Interviewer: A tryptophan on a helix sits in the middle of this site, on a bacterial TusA family sulfurtransferase. The binder is an 83-residue helical minibinder.

The target is: MFTQIGSRLEHFVEEKTKADKILDARGWSCPWCILKAESLLRLMEPGKVLEVLVTDPQIIRDLPSVLRQSNDQLIKVDQQRELYRLYVRRGEQKLSGA

The starting binder is: PSEELREILRLYREFMRRRASREELRRILREMRRIVRGHPELRREVERNERTLREYGSRFSDEILNAGMEYLFRKILRRLAAQ

Co-folded model of the target and the binder:
């Protein structure tokens, strides 16, 4: 009967944000995962979403400061045990540096 | 200031003097690991970075490699200074 509560949780997780590109950086240390994610984001059109899979919890501390330097937006963070699943939307970028 | 902090600072100054080649970055990482071997959490972190660069380093431009080394140095220095 109350397996529906578990099913509702599973459906909520399954209806997660859709991604246009995935970076699997599980096992990477965080300076590299963040820098590679930034590199991939630079190649993406505004509005597209990058899903990043990491296992280093330092990404939670470091990613926000990196995104402040760009117009990219961390729109969702999921954690299952040691896996962090992050969704970053490519924002409008000031290509002229302004 | 700990002996490890002084040794990492010396290594950081060496890194900052010139843009390191990939071979030099691998040597620097090995030296980092040796310096912090008495700090298991830091040693494991350097080992993870060594593994990442060994397995995935060809995916990174020289700019990314040097920026990543800068991040790693700052992280280790902060943790050693906080002890």
């Amino acid at each position: 009967m109350f397996t529906q509560i578990g099913s509702r949780l599973e459906h909520f997780v399954e209806e997660k944000t859709k991604a246009d590109k995935i970076l699997d950086a599980r096992g990477w240390s965080c300076p590299w995962c963040i820098l590679k994610a930034e590199s991939l984001l630079r190649l993406m059109e505004p509005g597209k979403v990058l899903e990043v899979l990491v296992t280093d919890p330092q990404i939670i501390r470091d990613l926000p400061s990196v995104l402040r330097q760009s117009n990219d937006q961390l729109i969702k963070v999921d954690q299952q045990r040691e896996l962090y699943r992050l969704y970053v939307r490519r924002g409008e970028q000031k290509l002229s540096g302004a | 200031p700990s002996e490890e902090l002084r040794e990492i600072l010396r290594l950081y100054r060496e890194f900052m003097r010139r843009r390191a080649s990939r071979e030099e970055l691998r040597r620097i990482l090995r030296e980092m690991r040796r310096i912090v071997r008495g700090h298991p959490e830091l040693r494991r972190e350097v080992e993870r970075n060594e593994r990442t660069l060994r397995e995935y380093g060809s995916r990174f431009s020289d700019e990314i490699l040097n920026a990543g080394m800068e991040y790693l140095f700052r992280k280790i220095l902060r943790r050693l200074a906080a002890q």

How do they meet?

Designer: That tryptophan is the target's W32, surrounded by binder residues from helix 3, helix 4 and the loop between them. Nearby, target W28 meets binder T52, Y56 and F60. Every structure and binding verdict here is a prediction, not a measurement. Each step makes swaps in the best binder so far, called the reference.

Interviewer: Would you class Y56F with R79K as enhancing, neutral or detrimental?

Designer: Neutral, as predicted, so neither is kept. On helix 3, F56 rests against target W28 as the tyrosine does, suggesting the hydroxyl is dispensable. On helix 4, K79 gives up a marginal touch on target Q58. Elsewhere, binder R48 gains a backbone hydrogen bond to target S29, while binder M69 leaves W32.

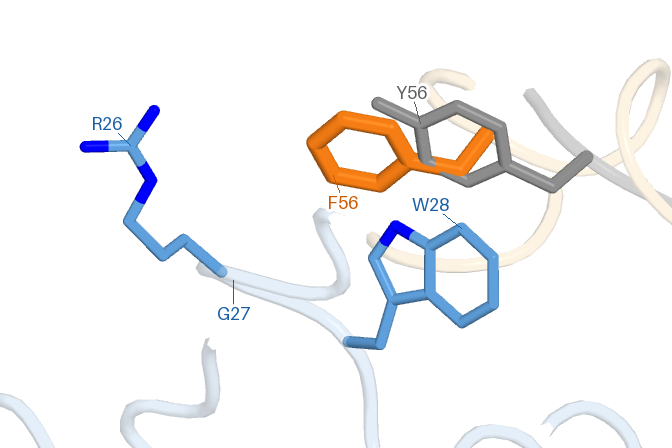
Y56F beside target R26, G27 and W28, with the old side chain gray, the new one orange and target residues blue. Dashes in these pictures mark polar contacts in a single prediction; only those that persist from model to model count as bonds in the text.

Interviewer: With N49L and L65Y, is the binder stronger or weaker?

Designer: Weaker, by prediction. In the reference, N49 on helix 3 hydrogen-bonds to target S29 and W32, and L65 on helix 4 lies against W32. Leucine's side chain cannot make those bonds, and tyrosine is bulkier, but the variant has no reliable placement and either swap could be responsible.

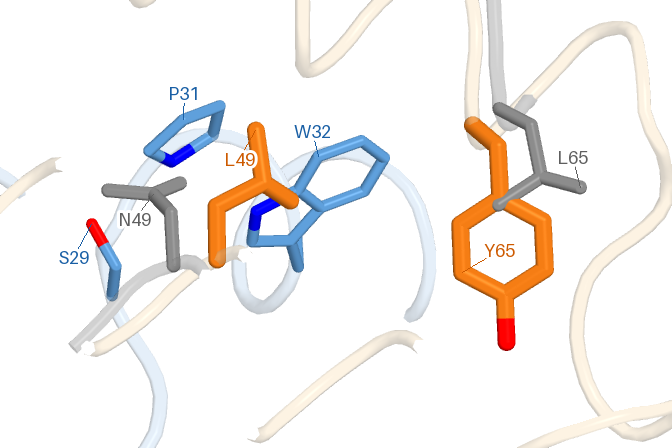
N49L and L65Y laid onto the earlier pose, with target S29, P31 and W32.

Interviewer: What's the verdict on L53F with L65F?

Designer: Neutral, with predicted binding about unchanged. Both leucines touch target W32. F65 keeps that contact, while F53 on helix 3 finds no stable partner. The larger rings bring no net benefit, and the starting design stays.

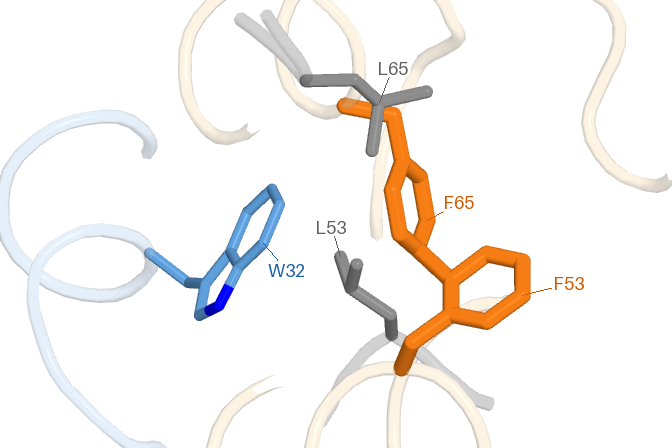
L65F and L53F with target W32.

Interviewer: How does the F60Y and A67G variant bind?

Designer: More weakly than the reference in the model, with an uncertain pose. The binder's loop residue F60 touches both target tryptophans, and A67 on helix 4 meets target L35. An added hydroxyl may fit poorly, or glycine may cost a contact and loosen the helix.

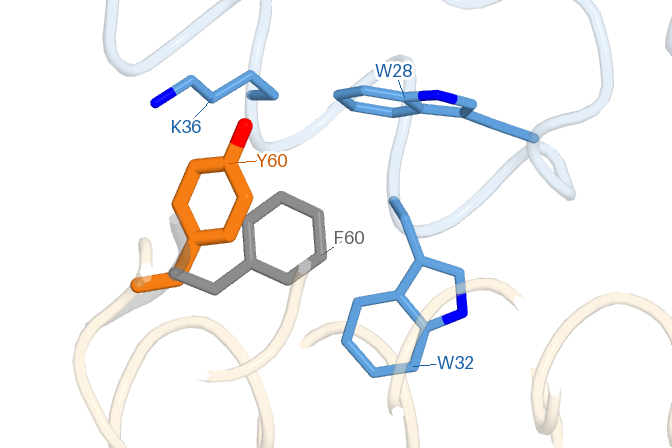
F60Y laid onto the earlier pose, with target W28, W32 and K36.

Interviewer: Does Y71I compromise binding?

Designer: No, it's a predicted improvement and becomes the reference. On helix 4, the tyrosine touches only target P31, whereas isoleucine reaches both P31 and L35. A branched hydrocarbon probably fits this nonpolar patch better than a flat ring with a polar tip.

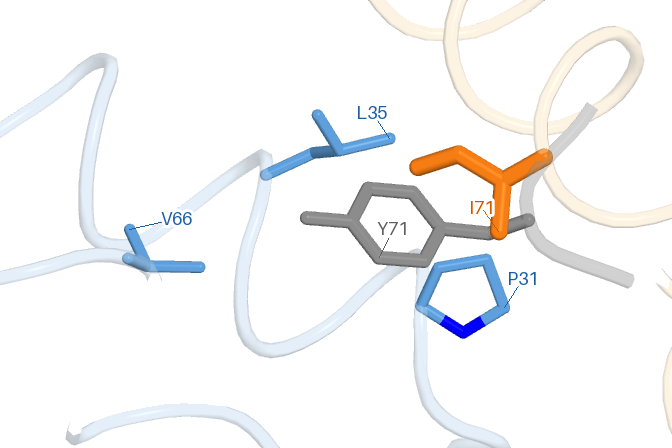
Y71I with target P31, L35 and V66.

Interviewer: In deciding what to keep, should we expect E7Q with R59Q to bind worse?

Designer: No, it is expected to bind better, and both are kept. On helix 3, Q59 retains the backbone hydrogen bond to target K36 and adds contact with W28. Removing a positive charge near that lysine may help too. Position 7, on helix 1, has no lasting target contact, but its share cannot be separated.

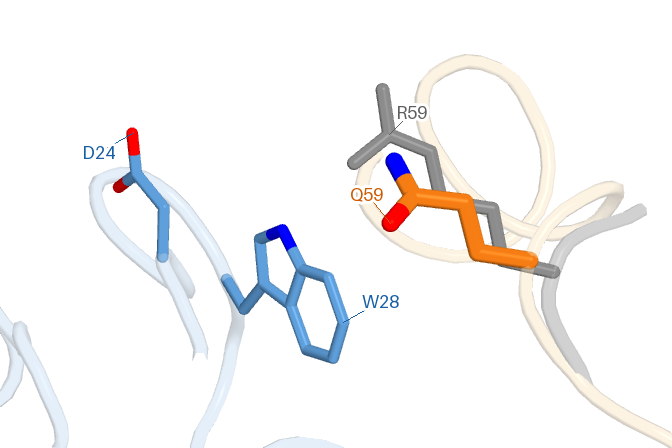
R59Q with target D24 and W28.

Interviewer: How would you classify L53G with Q59L?

Designer: Strongly detrimental to predicted affinity. L59 keeps the glutamine's contacts, and binder F60 gains one with target K36, but G53 loses target W32. Since F53 loses that contact too without a net penalty, I suspect glycine leaves a cavity or destabilizes helix 3. Q59L may also contribute.

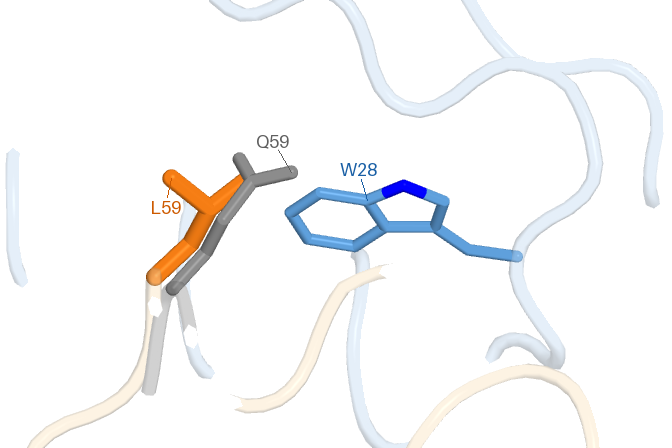
Q59L with target W28.

Interviewer: Would I64E make a stronger or weaker binder?

Designer: Weaker, as modelled. On helix 4, I64 lies against target W32, L35, K36 and S39. Glutamate trades that packing for a salt bridge to K36 and a hydrogen bond to S39, and binder Q59 loses target W28. Binder N49 and F60 gain contacts with target S29 and K36 respectively, but the gains apparently fall short of the losses.

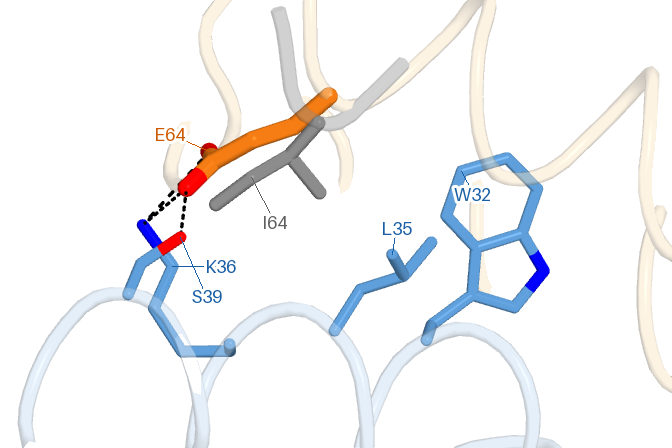
I64E with target W32, L35, K36 and S39.

Interviewer: And the verdict on the binder's R26I?

Designer: Favourable: predicted binding improves, and the swap is carried forward. This helix 2 position has no persistent target contact before or after, so the contacts don't explain the gain.

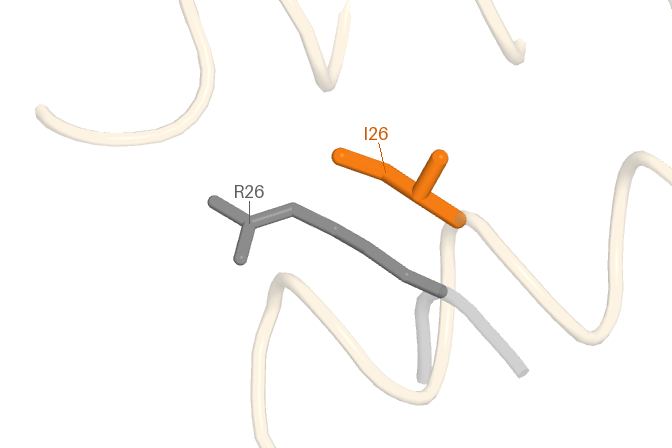
Binder R26I, with no target residue close enough to draw.

Interviewer: Describe how Y56H with N66D binds.

Designer: More tightly than the reference, by prediction, so both stay. H56 still leans on target W28 and adds a hydrogen bond to it, while binder I64 picks up contact with target W32 relative to the reference. Histidine's small polar ring may suit that spot. Position 66 on helix 4 makes no steady contact, though neither swap is tested alone.

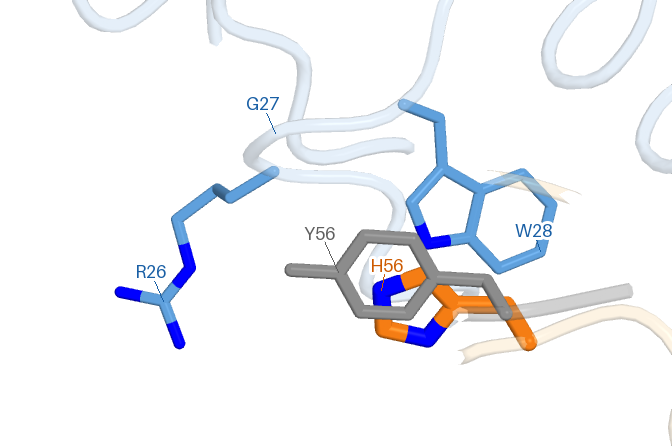
Y56H with target R26, G27 and W28.

Interviewer: Does I64E with L72V compromise binding?

Designer: Yes, in the prediction it does. E64 again bonds to target K36 and S39 at the expense of isoleucine's packing on W32, L35 and K36. On helix 4, L72 has no regular target contact and V72 only grazes target P31, which seems too little to compensate.

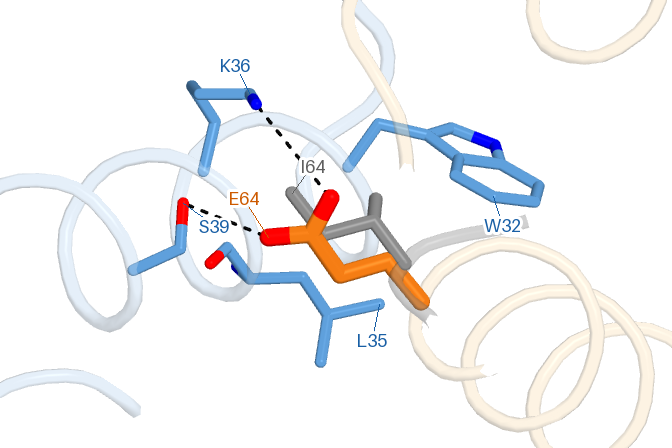
I64E among target W32, L35, K36 and S39.

Interviewer: Should F60L with I64E bind worse than the reference?

Designer: No, it is predicted to bind better, and the pair is kept. L60 holds both target tryptophans and also reaches K36. E64 makes its salt bridge to target K36 and hydrogen bond to S39, and now packs against L35 and K36 as well. Glutamate loses both times with F60 present, so the smaller leucine may let it settle in. F60L is never tested alone, so that cooperation is an inference.

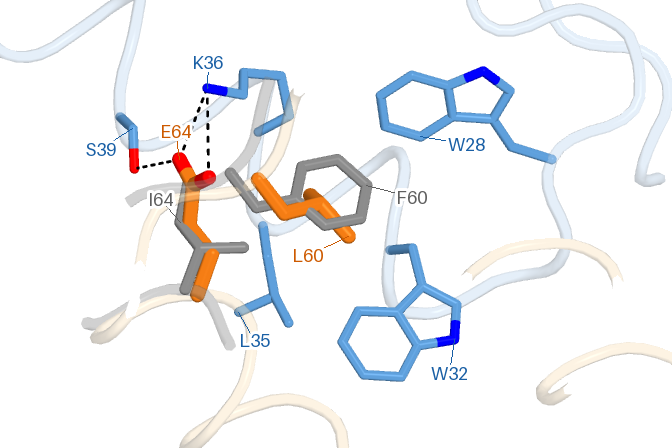
I64E and F60L with target W28, W32, L35, K36 and S39.

Interviewer: Is R19E with R74E enhancing, neutral or detrimental?

Designer: Detrimental, as computed. Neither position 19, in a loop, nor 74, on helix 4, engages the target steadily with either charge. The contacts leave this loss unexplained.

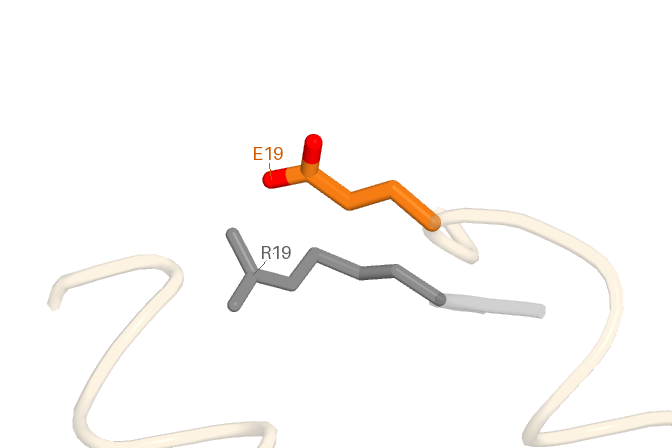
R19E, with no target residue near enough to show.

Interviewer: Would you call E64F stronger or weaker?

Designer: Far weaker in the model, with no dependable pose. Phenylalanine cannot make glutamate's bonds to target K36 and S39. Isoleucine is tolerated here in earlier references, so the ring's bulk may matter besides the lost charge.

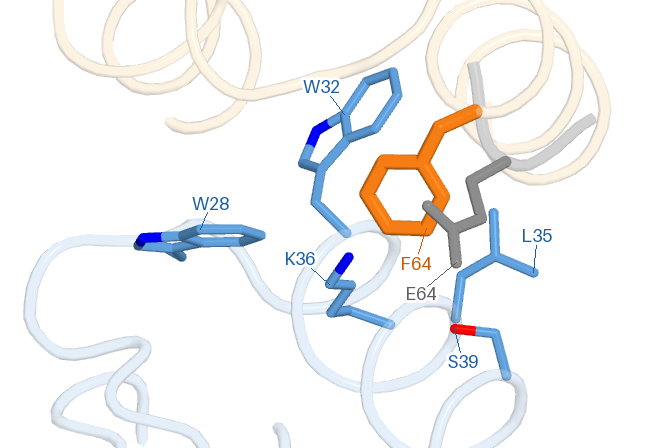
E64F with target W28, W32, L35, K36 and S39.

Interviewer: What's your verdict on E64D with G68A?

Designer: Very unfavourable, with much weaker predicted binding and no trustworthy placement. Aspartate keeps the charge but may be too short to reach target K36 and S39. G68 on helix 4 just brushes target P31, W32 and L35, so even a methyl group could crowd them. Either could explain it.

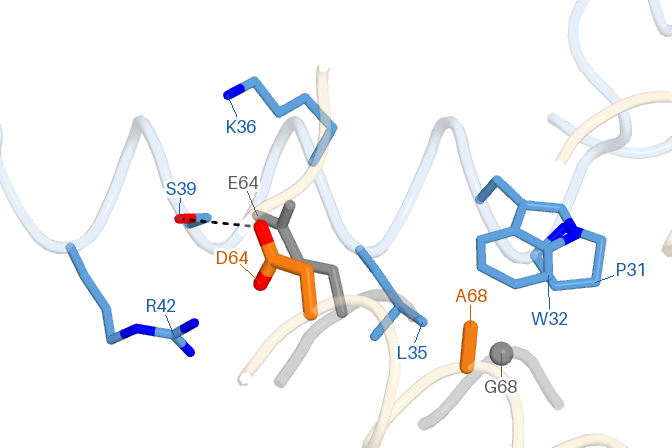
E64D and G68A with target P31, W32, L35, K36, S39 and R42.

Interviewer: How does N49S compare with the reference?

Designer: It is predicted to bind about equally, so N49 stays. Serine keeps the hydrogen bond to target W32 and also nestles against it. Either small polar side chain appears to serve.

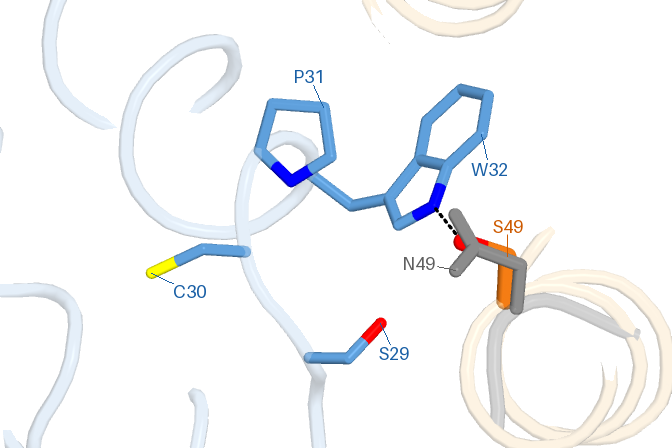
N49S with target S29, C30, P31 and W32.

Interviewer: Does E64A compromise binding?

Designer: Yes, severely, according to the prediction. Alanine loses the bonds to target K36 and S39 and only skims W32 and L35, while binder L60 loses target W28. It seems to supply neither glutamate's polar contacts nor isoleucine's packing.

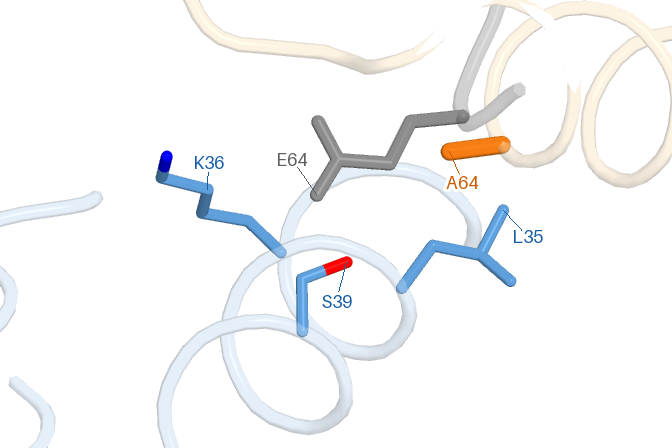
E64A with target L35, K36 and S39.

Interviewer: Which design is best overall?

Designer: The one carrying E7Q, R26I, Y56H, R59Q, F60L, I64E, N66D and Y71I. It is predicted to bind far better than the start, with a confidently modelled interface.

Its sequence is: PSEELRQILRLYREFMRRRASREELIRILREMRRIVRGHPELRREVERNERTLREHGSQLSDEELDAGMEILFRKILRRLAAQ

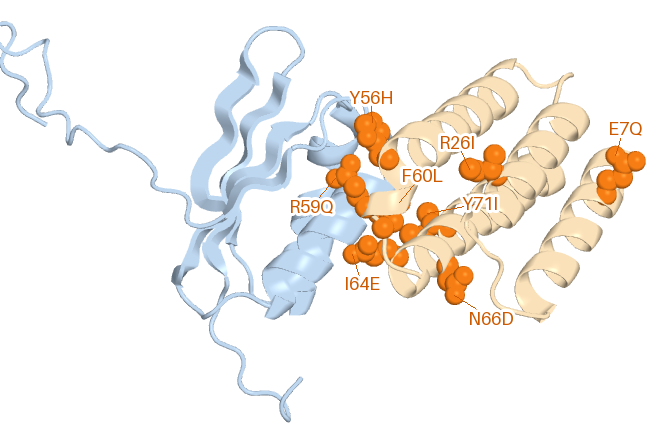
The final complex, with the target pale blue, the binder pale orange and side chains that differ from the start as orange spheres.

Interviewer: What does this target want from a binder?

Designer: The predictions favor covering both target tryptophans. Binder T52 and L60 touch both, L53 and M69 lie against W32, and a small polar residue at 49 hydrogen-bonds to it. Binder H56 and Q59 cover W28, though the histidine's hydrogen bond is absent from the final model. Target P31 and L35 suit compact nonpolar partners, with binder I71 on both and A67 on L35.

At target K36 and S39, the predictions favor glutamate at binder position 64 when leucine occupies 60. They disfavor replacing that glutamate with alanine or phenylalanine. Paired swaps also caution, less certainly, against aspartate at 64, anything larger than glycine at 68, and glycine at helical positions 53 and 67.